The starting design was a 125-residue nanobody against a HigA family addiction module antitoxin from an unclassified Brevundimonas. All structures were predicted, and every effect was obtained by comparing these models, not by experiment. Numbering runs sequentially along each chain.

Target: MKQHRADPIPWDGDYSRFSRPLAHPGEHLRLDYLPEFKLDAQALSRALGLSDDSLVQMLLNEQLSVSLDLASKLGVVFGTSTEYWLNLQASHDQSVVALKHRP

Starting design: QVQLVESGGGSVQAGGSLRLSCAASGNTRYIEIMGWFRQGPGKEREGVASIITDDGRTYYTDSVKGRFTISQDNAKNTIYLQMNSLKPEDTAMYFCAGKVYGGFPGRDGGNKDYWGRGTQVTVSS

Modelled complex:
């Protein structure tokens, strides 16, 4: 009857079980996308249509949340969906909240 | 992409031991949980043990507590399942699994489960 009660291992969705937040979109950008596409902050800023690299530097330092507009532009540059970047941001934000409320 | 490869399965008499290994390769940076699941004949797949890769906390289903130990070697991106005091009811295909959040090259930034092909464990009376 209660087959789900016989699955005591954490597998889904409880971010409070982690010791740190899930990666910020800036970490994905810094560690994976910039190296893979051989871009630095300035080159990415130009590809995004920005006048300087200050916004990208903030994102790489995880001091900026990905907006809808920025997510759309990142998707064009890197060949992802807009939702990819928004979901990374949401997962990070949810994990931060969950860790703050740990007993 | 993440690939998971299990090894260490086999046949053993009741009371014996086996050690399973699961090596992860590919974009392993964002694997947050790894674990072992098993499926016995005519049964649904069930969780056996899991480990939080960041800090090594472990969890076990009740039927294996005290007999099975999950562990990890993060330098090798590998987890293990030490199975002691094996019983015939432990007979199953054992699958390694990993839960990944946002791994490159991703198309939807959410989470995704990766599964190995499984390794057979058979425990005879």
């Amino acid at each position: 009857m209660k087959q789900h009660r016989a699955d005591p291992i954490p597998w889904d969705g409880d971010y409070s079980r982690f010791s740190r937040p899930l990666a910020h979109p800036g970490e994905h950008l810094r560690l994976d996308y910039l190296p893979e596409f051989k871009l630095d902050a300035q080159a990415l800023s130009r590809a995004l249509g920005l006048s300087d690299d200050s916004l990208v530097q903030m994102l790489l330092n995880e001091q900026l949340s990905v907006s809808l507009d920025l997510a759309s532009k990142l998707g064009v540059v890197f060949g992802t969906s807009t939702e990819y970047w928004l979901n990374l941001q949401a997962s990070h934000d949810q994990s931060v909240v969950a860790l703050k409320h740990r007993p | 992409q993440v690939q998971l490869v299990e090894s260490g399965g086999g046949s053993v008499q009741a009371g014996g031991s086996l050690r399973l290994s699961c090596a992860a390769s590919g974009n392993t940076r964002y694997i947050e949980i790894m674990g072992w699941f098993r499926q016995g004949p005519g049964k649904e797949r069930e969780g056996v043990a899991s480990i939080i890769t960041d800090d090594g906390r472990t969890y076990y289903t009740d039927s294996v507590k005290g007999r099975f130990t999950i562990s990890q070697d993060n330098a090798k991106n590998t987890i293990y399942l030490q199975m002691n005091s094996l019983k015939p009811e432990d007979t199953a295909m054992y699958f390694c699994a990993g839960k990944v959040y946002g791994g490159f090259p991703g198309r939807d930034g959410g989470n995704k489960d990766y599964w190995g092909r499984g390794t057979q464990v058979t425990v005879s009376s």

The nanobody surrounded target loop residue W11 with I33, F37, A97, K99 and D113. Its CDR2 lay along target I9, P10 and R17 to R20, while CDR1 and CDR3 reached the helical surface around target D32. Each variant was compared with its parent, the best design up to that point. Mutations always refer to the binder.

## Variant 1: I33L/I52R

Binder I33 rested on target W11 and F18, and binder I52 also met F18. The pair was computed to be strongly unfavorable, with no reliable pose. A reshaped side chain and a long charged one may have disturbed the packing around these aromatic rings.

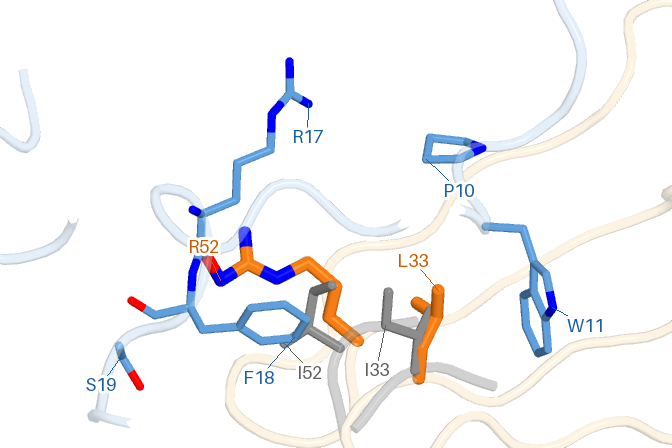
I33L/I52R near target W11 and F18, with old side chains gray, new ones orange and target residues blue. These views use one predicted model apiece and draw its polar contacts as dashes; only those that persist from model to model count as bonds in the text.

## Variant 2: Y30D/D108G

Binder Y30 lay against target A23, H28 and D32, hydrogen bonding to D32; binder D108 grazed target S81, Y84 and N87. The computed effect was strongly unfavorable, and the binder could not be placed confidently. Trading a ring for a carboxylate beside target D32 plausibly cost packing and added repulsion.

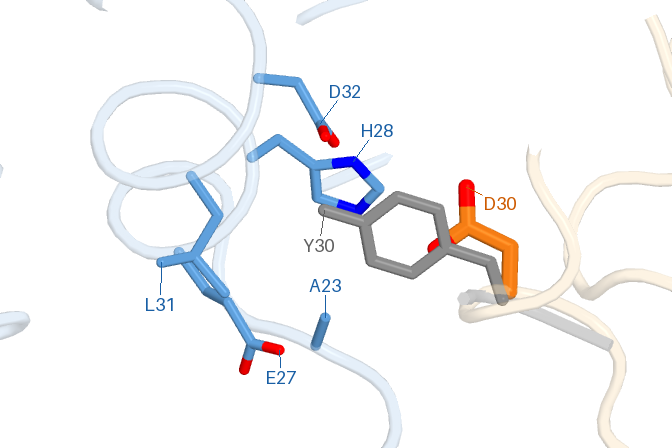
Y30D laid onto the parent's pose, near target H28 and D32.

## Variant 3: Y30W/S50R

Tryptophan replaced the same tyrosine, and arginine replaced binder S50, which touched target I9 and hydrogen bonded to the P10 backbone. This variant was computed to be favorable and became the parent.

The pose shifted. Binder W30 kept the tyrosine's contacts and added target E27 and L31. Binder R50 formed a salt bridge with target D7, hydrogen bonded to the I9 backbone and leaned on W11. Either larger side chain could have helped by covering more surface.

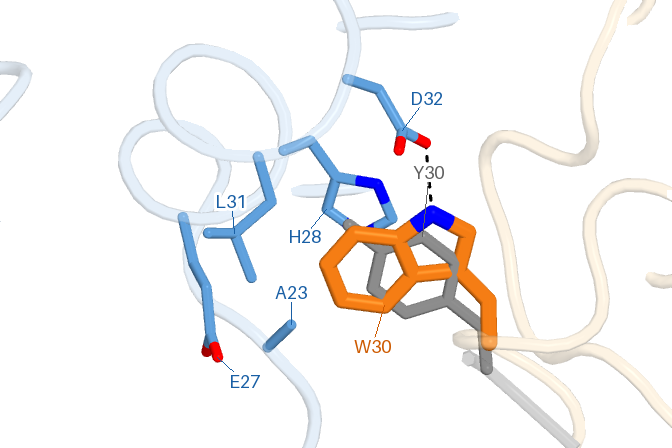
Y30W beside target A23, E27, H28, L31 and D32.

## Variant 4: I33W/G103Y

Binder I33 sat against target W11 and F18, while binder G103 only brushed target Y84, N87 and L88. The substitutions were computed to be highly unfavorable and left no dependable pose. One or both sites probably lacked room for a ring.

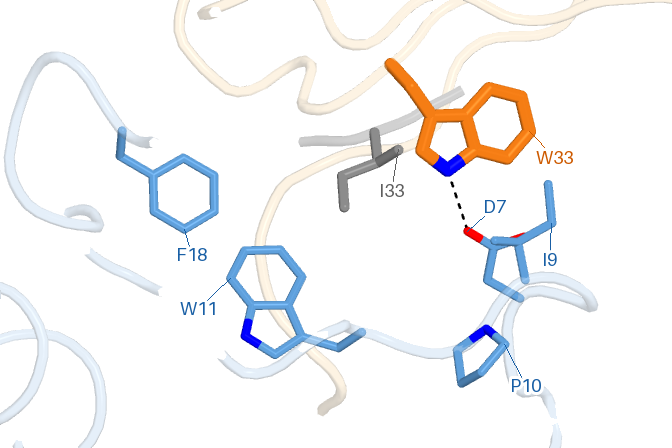
I33W near target W11 and F18.

## Variant 5: W30Y/R50S/Y101F

Both earlier mutations were reversed, at the target H28 patch and the D7 to W11 loop, and binder Y101, which contacted target Y15, F18 and L22, lost its hydroxyl. The result was computed to be strongly unfavorable, without a trustworthy pose. Since this was simply the starting design plus Y101F, the hydroxyl may have mattered, although the contacts did not show why.

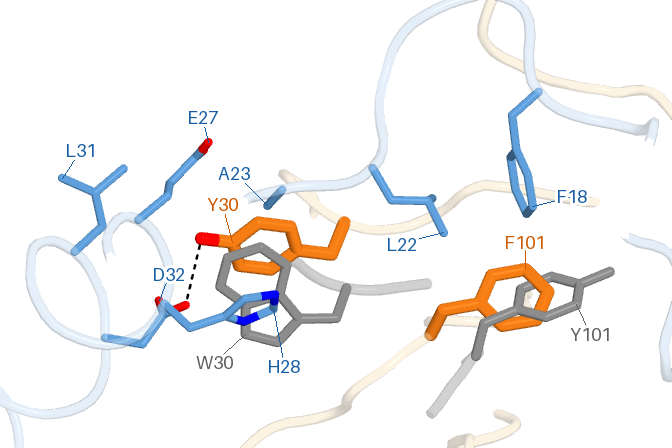
W30Y/Y101F near target F18, L22, H28 and D32.

## Variant 6: R29F/W30N

Binder R29 touched target L31 and paired with D32, next to the patch covered by binder W30. Replacing both was computed to be very unfavorable, and no clear binding mode emerged. Giving up a salt bridge and a broad ring together likely left CDR1 poorly anchored.

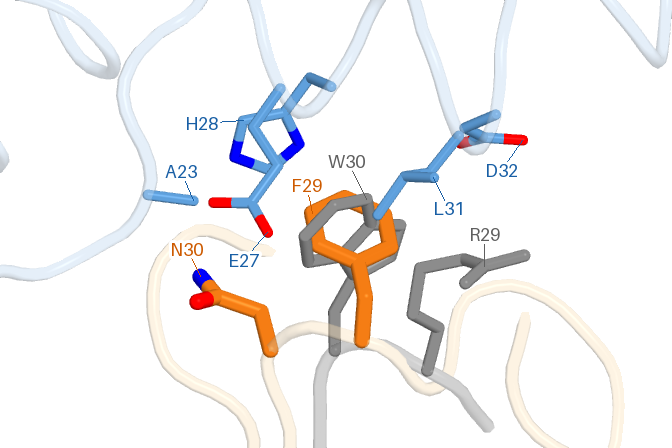
R29F/W30N near target L31 and D32.

## Variant 7: W30S/Y59R/G103W

Binder W30 covered the target H28 patch, binder Y59 lay on target P8 and I9, and binder G103 skimmed target Y84, N87 and L88. Computation rated the trio strongly unfavorable and gave no reliable pose. Lost packing at position 30 or crowding at 103 could have been responsible.

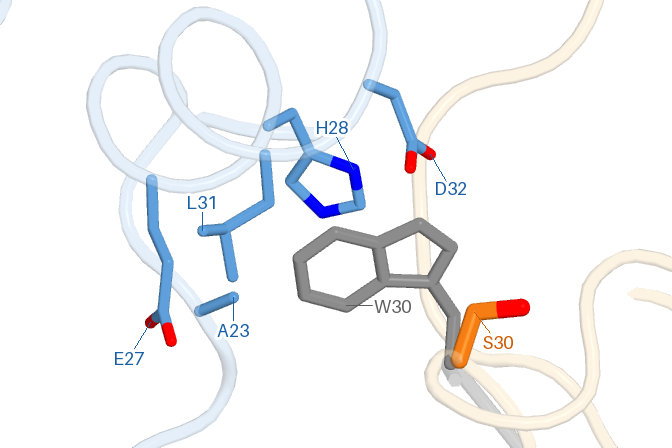
W30S laid onto the parent's pose, near target H28 and L31.

## Variant 8: Y59S/G110W

Serine replaced binder Y59, on target P8 and I9, and tryptophan replaced binder G110, which hardly reached target N87. The combination was computed to be favorable and was carried forward.

Binder S59 settled against target P10, and binder W110 spread over target Y84, N87 and S91. Binder G103 gained a backbone hydrogen bond to target Y33, though binder R50 lost its salt bridge. Covering more helical surface was a plausible benefit, but neither mutation was tested alone.

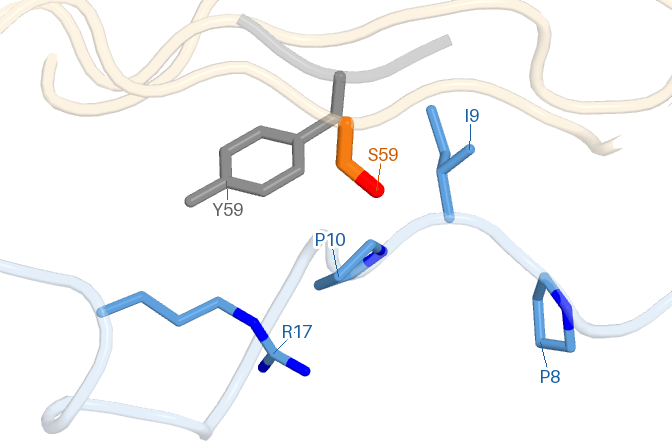
Y59S near target P8, I9 and P10.

## Variant 9: G35M/D54S/P105E

Binder D54 hydrogen bonded to target S19 and R20 and formed a salt bridge with R20. Binder G35 and P105 grazed target W11 and Y33, respectively. Together the mutations were computed to be unfavorable.

Binder M35 reached target I9, but S54 held only target S19, and E105 had no stable partner. Binder F37 also left target W11. These losses apparently outweighed the added packing.

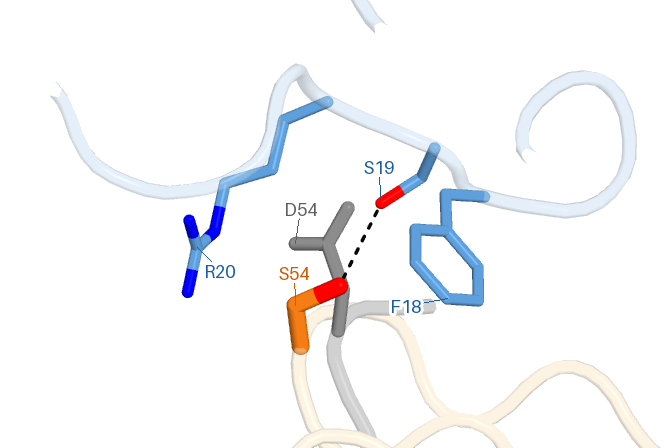
D54S near target S19 and R20.

## Variant 10: G35L/A97N/G106F

Binder A97 packed against target W11, which binder G35 just brushed, and the binder G106 backbone hydrogen bonded to target Y33. A strongly unfavorable effect was computed.

In a shifted pose, binder L35 met target W11 and binder F106 met target D32, Y33 and E36. However, binder N97 and K99 no longer held W11, and binder G103 lost its hydrogen bonds. The new bulk may have displaced more useful contacts than it made.

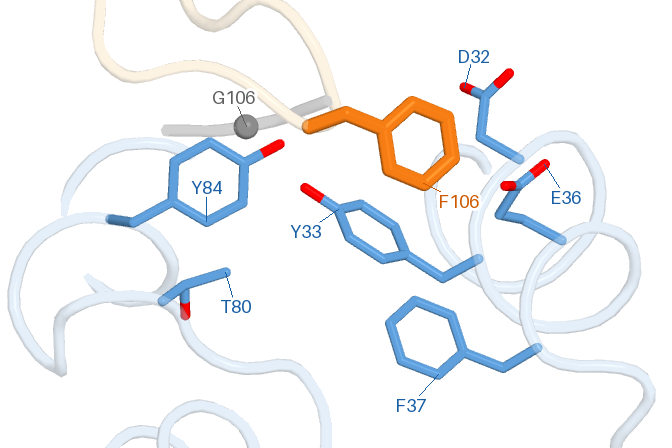
G106F near target D32, Y33 and E36.

## Variant 11: W30Y/R57S

Binder W30 spanned the target H28 patch, and binder R57 lay on target R17, hydrogen bonding to its backbone. This pair was computed to be markedly unfavorable.

Binder Y30 kept the hydrogen bond to target D32 but missed E27 and L31, while binder S57 scarcely reached target R17. The smaller ring's reduced coverage was a likely contributor.

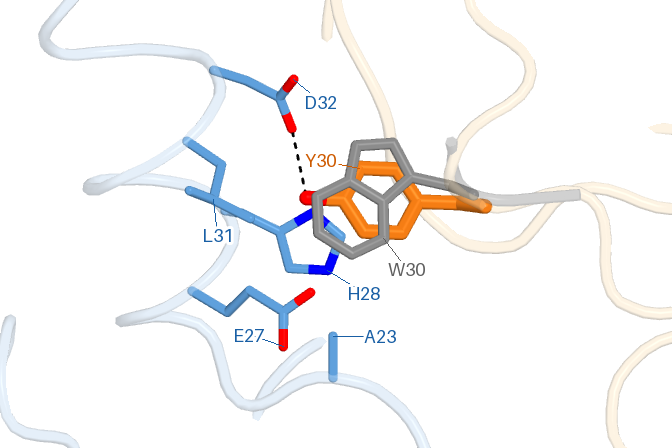
W30Y beside target E27, H28, L31 and D32.

## Variant 12: E32F/G106Q/N111R

Binder E32 touched target L22, the binder G106 backbone bonded to target Y33, and binder N111 grazed target D12. The set was computed to be unfavorable.

Binder F32 added target F18, but binder Y101 lost it, so the rings may have competed. Binder Q106 gave up the backbone hydrogen bond, and R111 found no lasting partner.

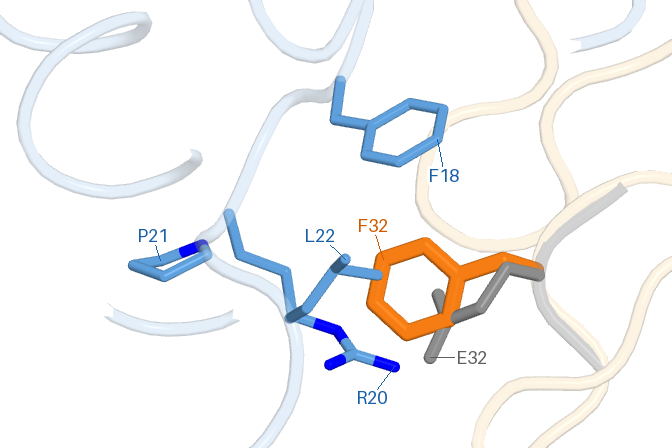
E32F near target F18 and L22.

## Variant 13: M34Y/D54T

Binder M34 had only glancing contact with target W11, whereas binder D54 engaged target S19 and R20. The change was computed to be strongly unfavorable, leaving the pose uncertain. Position 34 usually points into a nanobody's core, so tyrosine might have distorted CDR1, compounding the lost charge at 54.

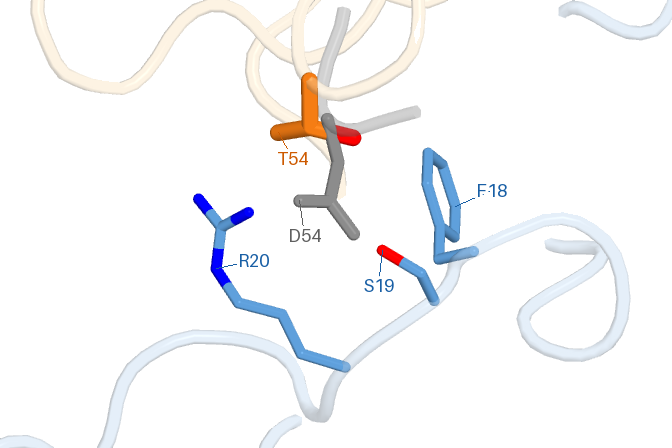
D54T near target S19 and R20.

## Variant 14: I52W/Y101H/R107Q

Binder I52 and Y101 both contacted target F18, with Y101 also on L22; binder R107 brushed target G79. Their replacement was computed to be unfavorable.

Binder W52 added target R17, but H101 kept only target L22 and Q107 had no steady contact. Binder D54 also lost its salt bridge to target R20. Histidine was perhaps too small and polar for this hydrophobic patch.

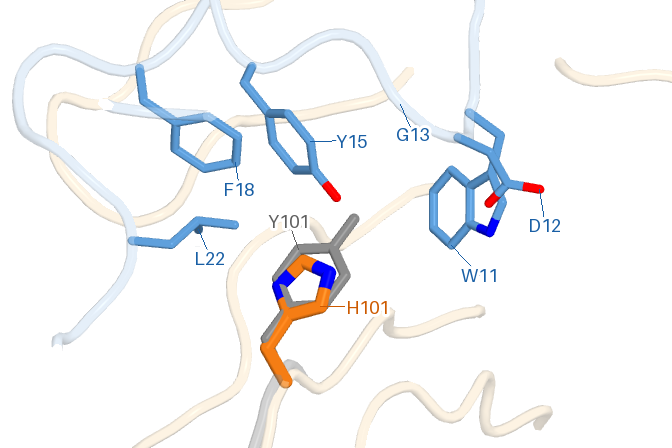
Y101H near target Y15, F18 and L22.

## Variant 15: G98L/G103I/N111L

Binder G98 and N111 lightly touched target W11 and D12, respectively, and the binder G103 backbone hydrogen bonded to target Y33 and Y84. The outcome was computed to be highly unfavorable, with no credible pose. A branched residue at 103 may have prevented the backbone shape that glycine allowed.

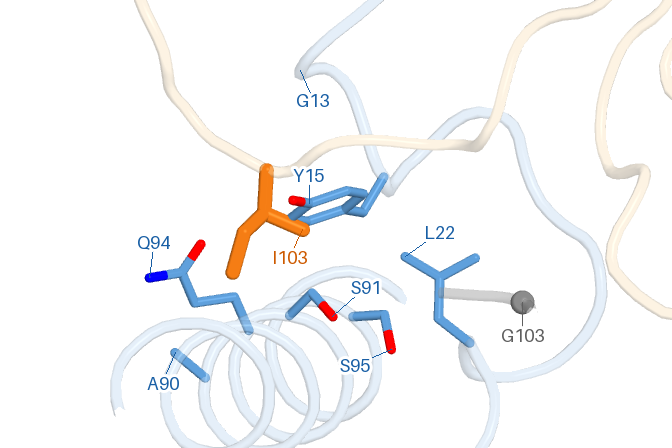
G103I laid onto the parent's pose, with target Y15, L22 and S91.

## Variant 16: E32M/R57K/G98M

Binder E32 touched target L22, and binder G98 grazed target W11. Binder R57 held target R17 but sat near the like charge of target R102. These mutations were computed to be favorable, giving a new parent.

Binder M32 packed on target F18 and L22, while binder Y101 kept F18 and regained target Y15. Binder K57 made no steady contact, M98 still only grazed target W11, and binder D54 lost its salt bridge. Flexible hydrophobic packing at 32 and relieved repulsion at 57 were both possible explanations.

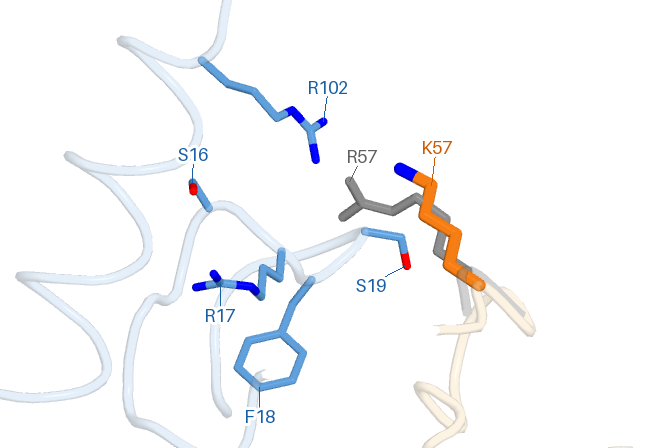
R57K near target R17 and R102.

## Variant 17: G103L/F104I

Binder G103 bonded through its backbone to target Y33 and Y84, and binder F104 nestled among target D32, Y33, E36 and F37. The computed effect was strongly unfavorable.

Binder L103 lost those bonds and I104 barely reached target Y33, whose bond to binder G106 also disappeared. The loop tip probably relied on glycine's flexibility, the ring's reach, or both.

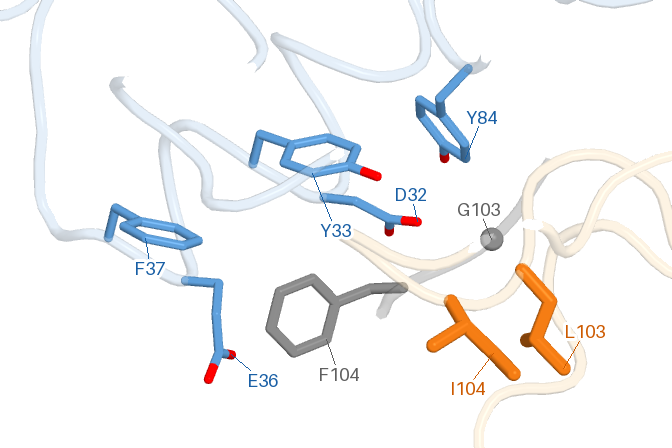
G103L/F104I near target Y33, F37 and Y84.

## Variant 18: Y101N/G109Y

Binder Y101 covered target Y15, F18 and L22, while binder G109 skimmed target Y84. This variant was computed to be unfavorable.

Binder N101 made only faint contacts, Y109 gained no real packing, and binder W110 lost target Y84. Asparagine likely could not replace the ring's hydrophobic surface.

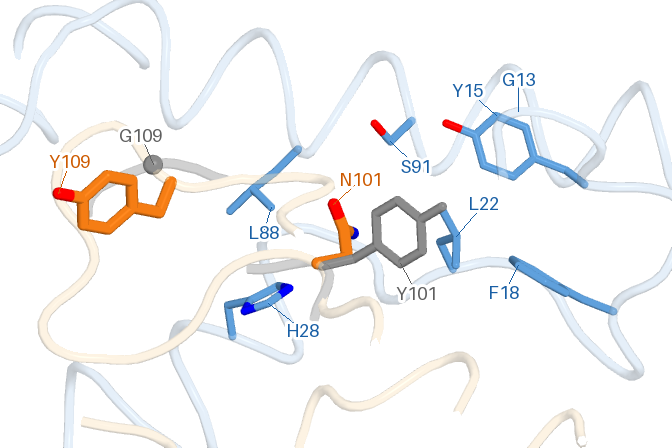
Y101N/G109Y with target Y15, F18 and L22.

## Variant 19: D55I/Y101E

Binder D55 rested on target S19, and binder Y101 on target Y15, F18 and L22. The exchange was computed to be very unfavorable.

Binder I55 moved onto target R17, E101 retained only target L22, and binder I33 lost target F18. A carboxylate was probably ill suited to these nonpolar neighbors.

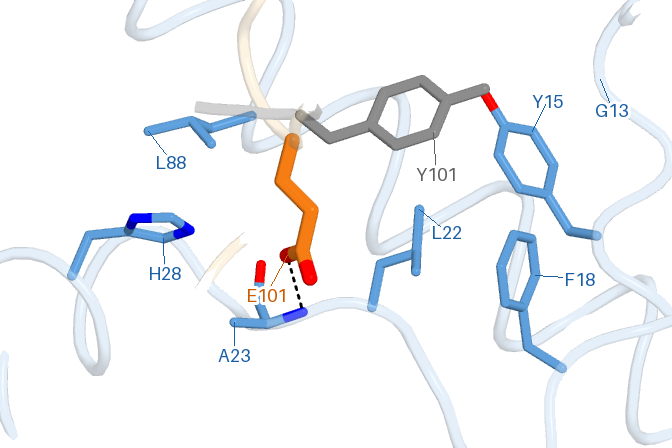
Y101E near target Y15, F18 and L22.

## What the predictions favor

Variant 16 was the best design, combining Y30W/E32M/S50R/R57K/Y59S/G98M/G110W. It was computed to be far more favorable than the start, with a confidently predicted interface.

Final design: QVQLVESGGGSVQAGGSLRLSCAASGNTRWIMIMGWFRQGPGKEREGVARIITDDGKTSYTDSVKGRFTISQDNAKNTIYLQMNSLKPEDTAMYFCAMKVYGGFPGRDGWNKDYWGRGTQVTVSS

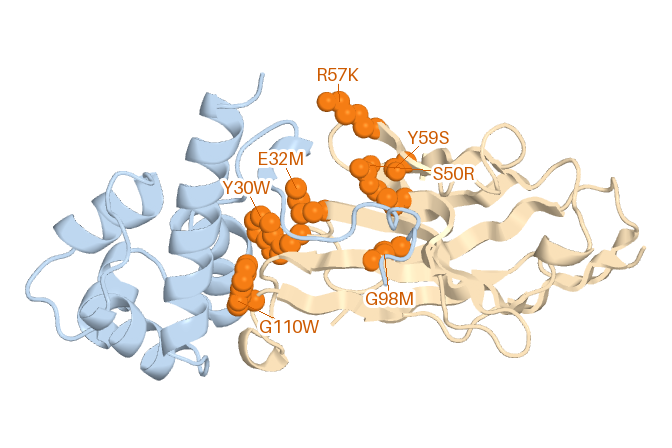
The final complex, with the target pale blue, the binder pale orange and side chains that differ from the start as orange spheres.

Because mutations came in groups, these preferences are inferences. The predictions favored enclosing target W11 with binder I33, F37, A97, K99 and D113, joined by R50. On the hydrophobic patch of target Y15, F18 and L22, they favored tyrosine at binder 101, supported by methionine at 32 and isoleucine at 52.

On the target's helices, large rings were preferred: binder W30 over target H28, binder F104 by target Y33 and F37, and binder W110 over target Y84. Polar support came from binder R29 pairing with target D32, binder D54 hydrogen bonding to target S19, and the backbones of binder G103 and G106 bonding to target Y33.

The models argued against shrinking the rings at binder 30, 101 or 104, placing acids at 30 or 101, crowding target W11, and replacing the glycines at binder 103 and 106.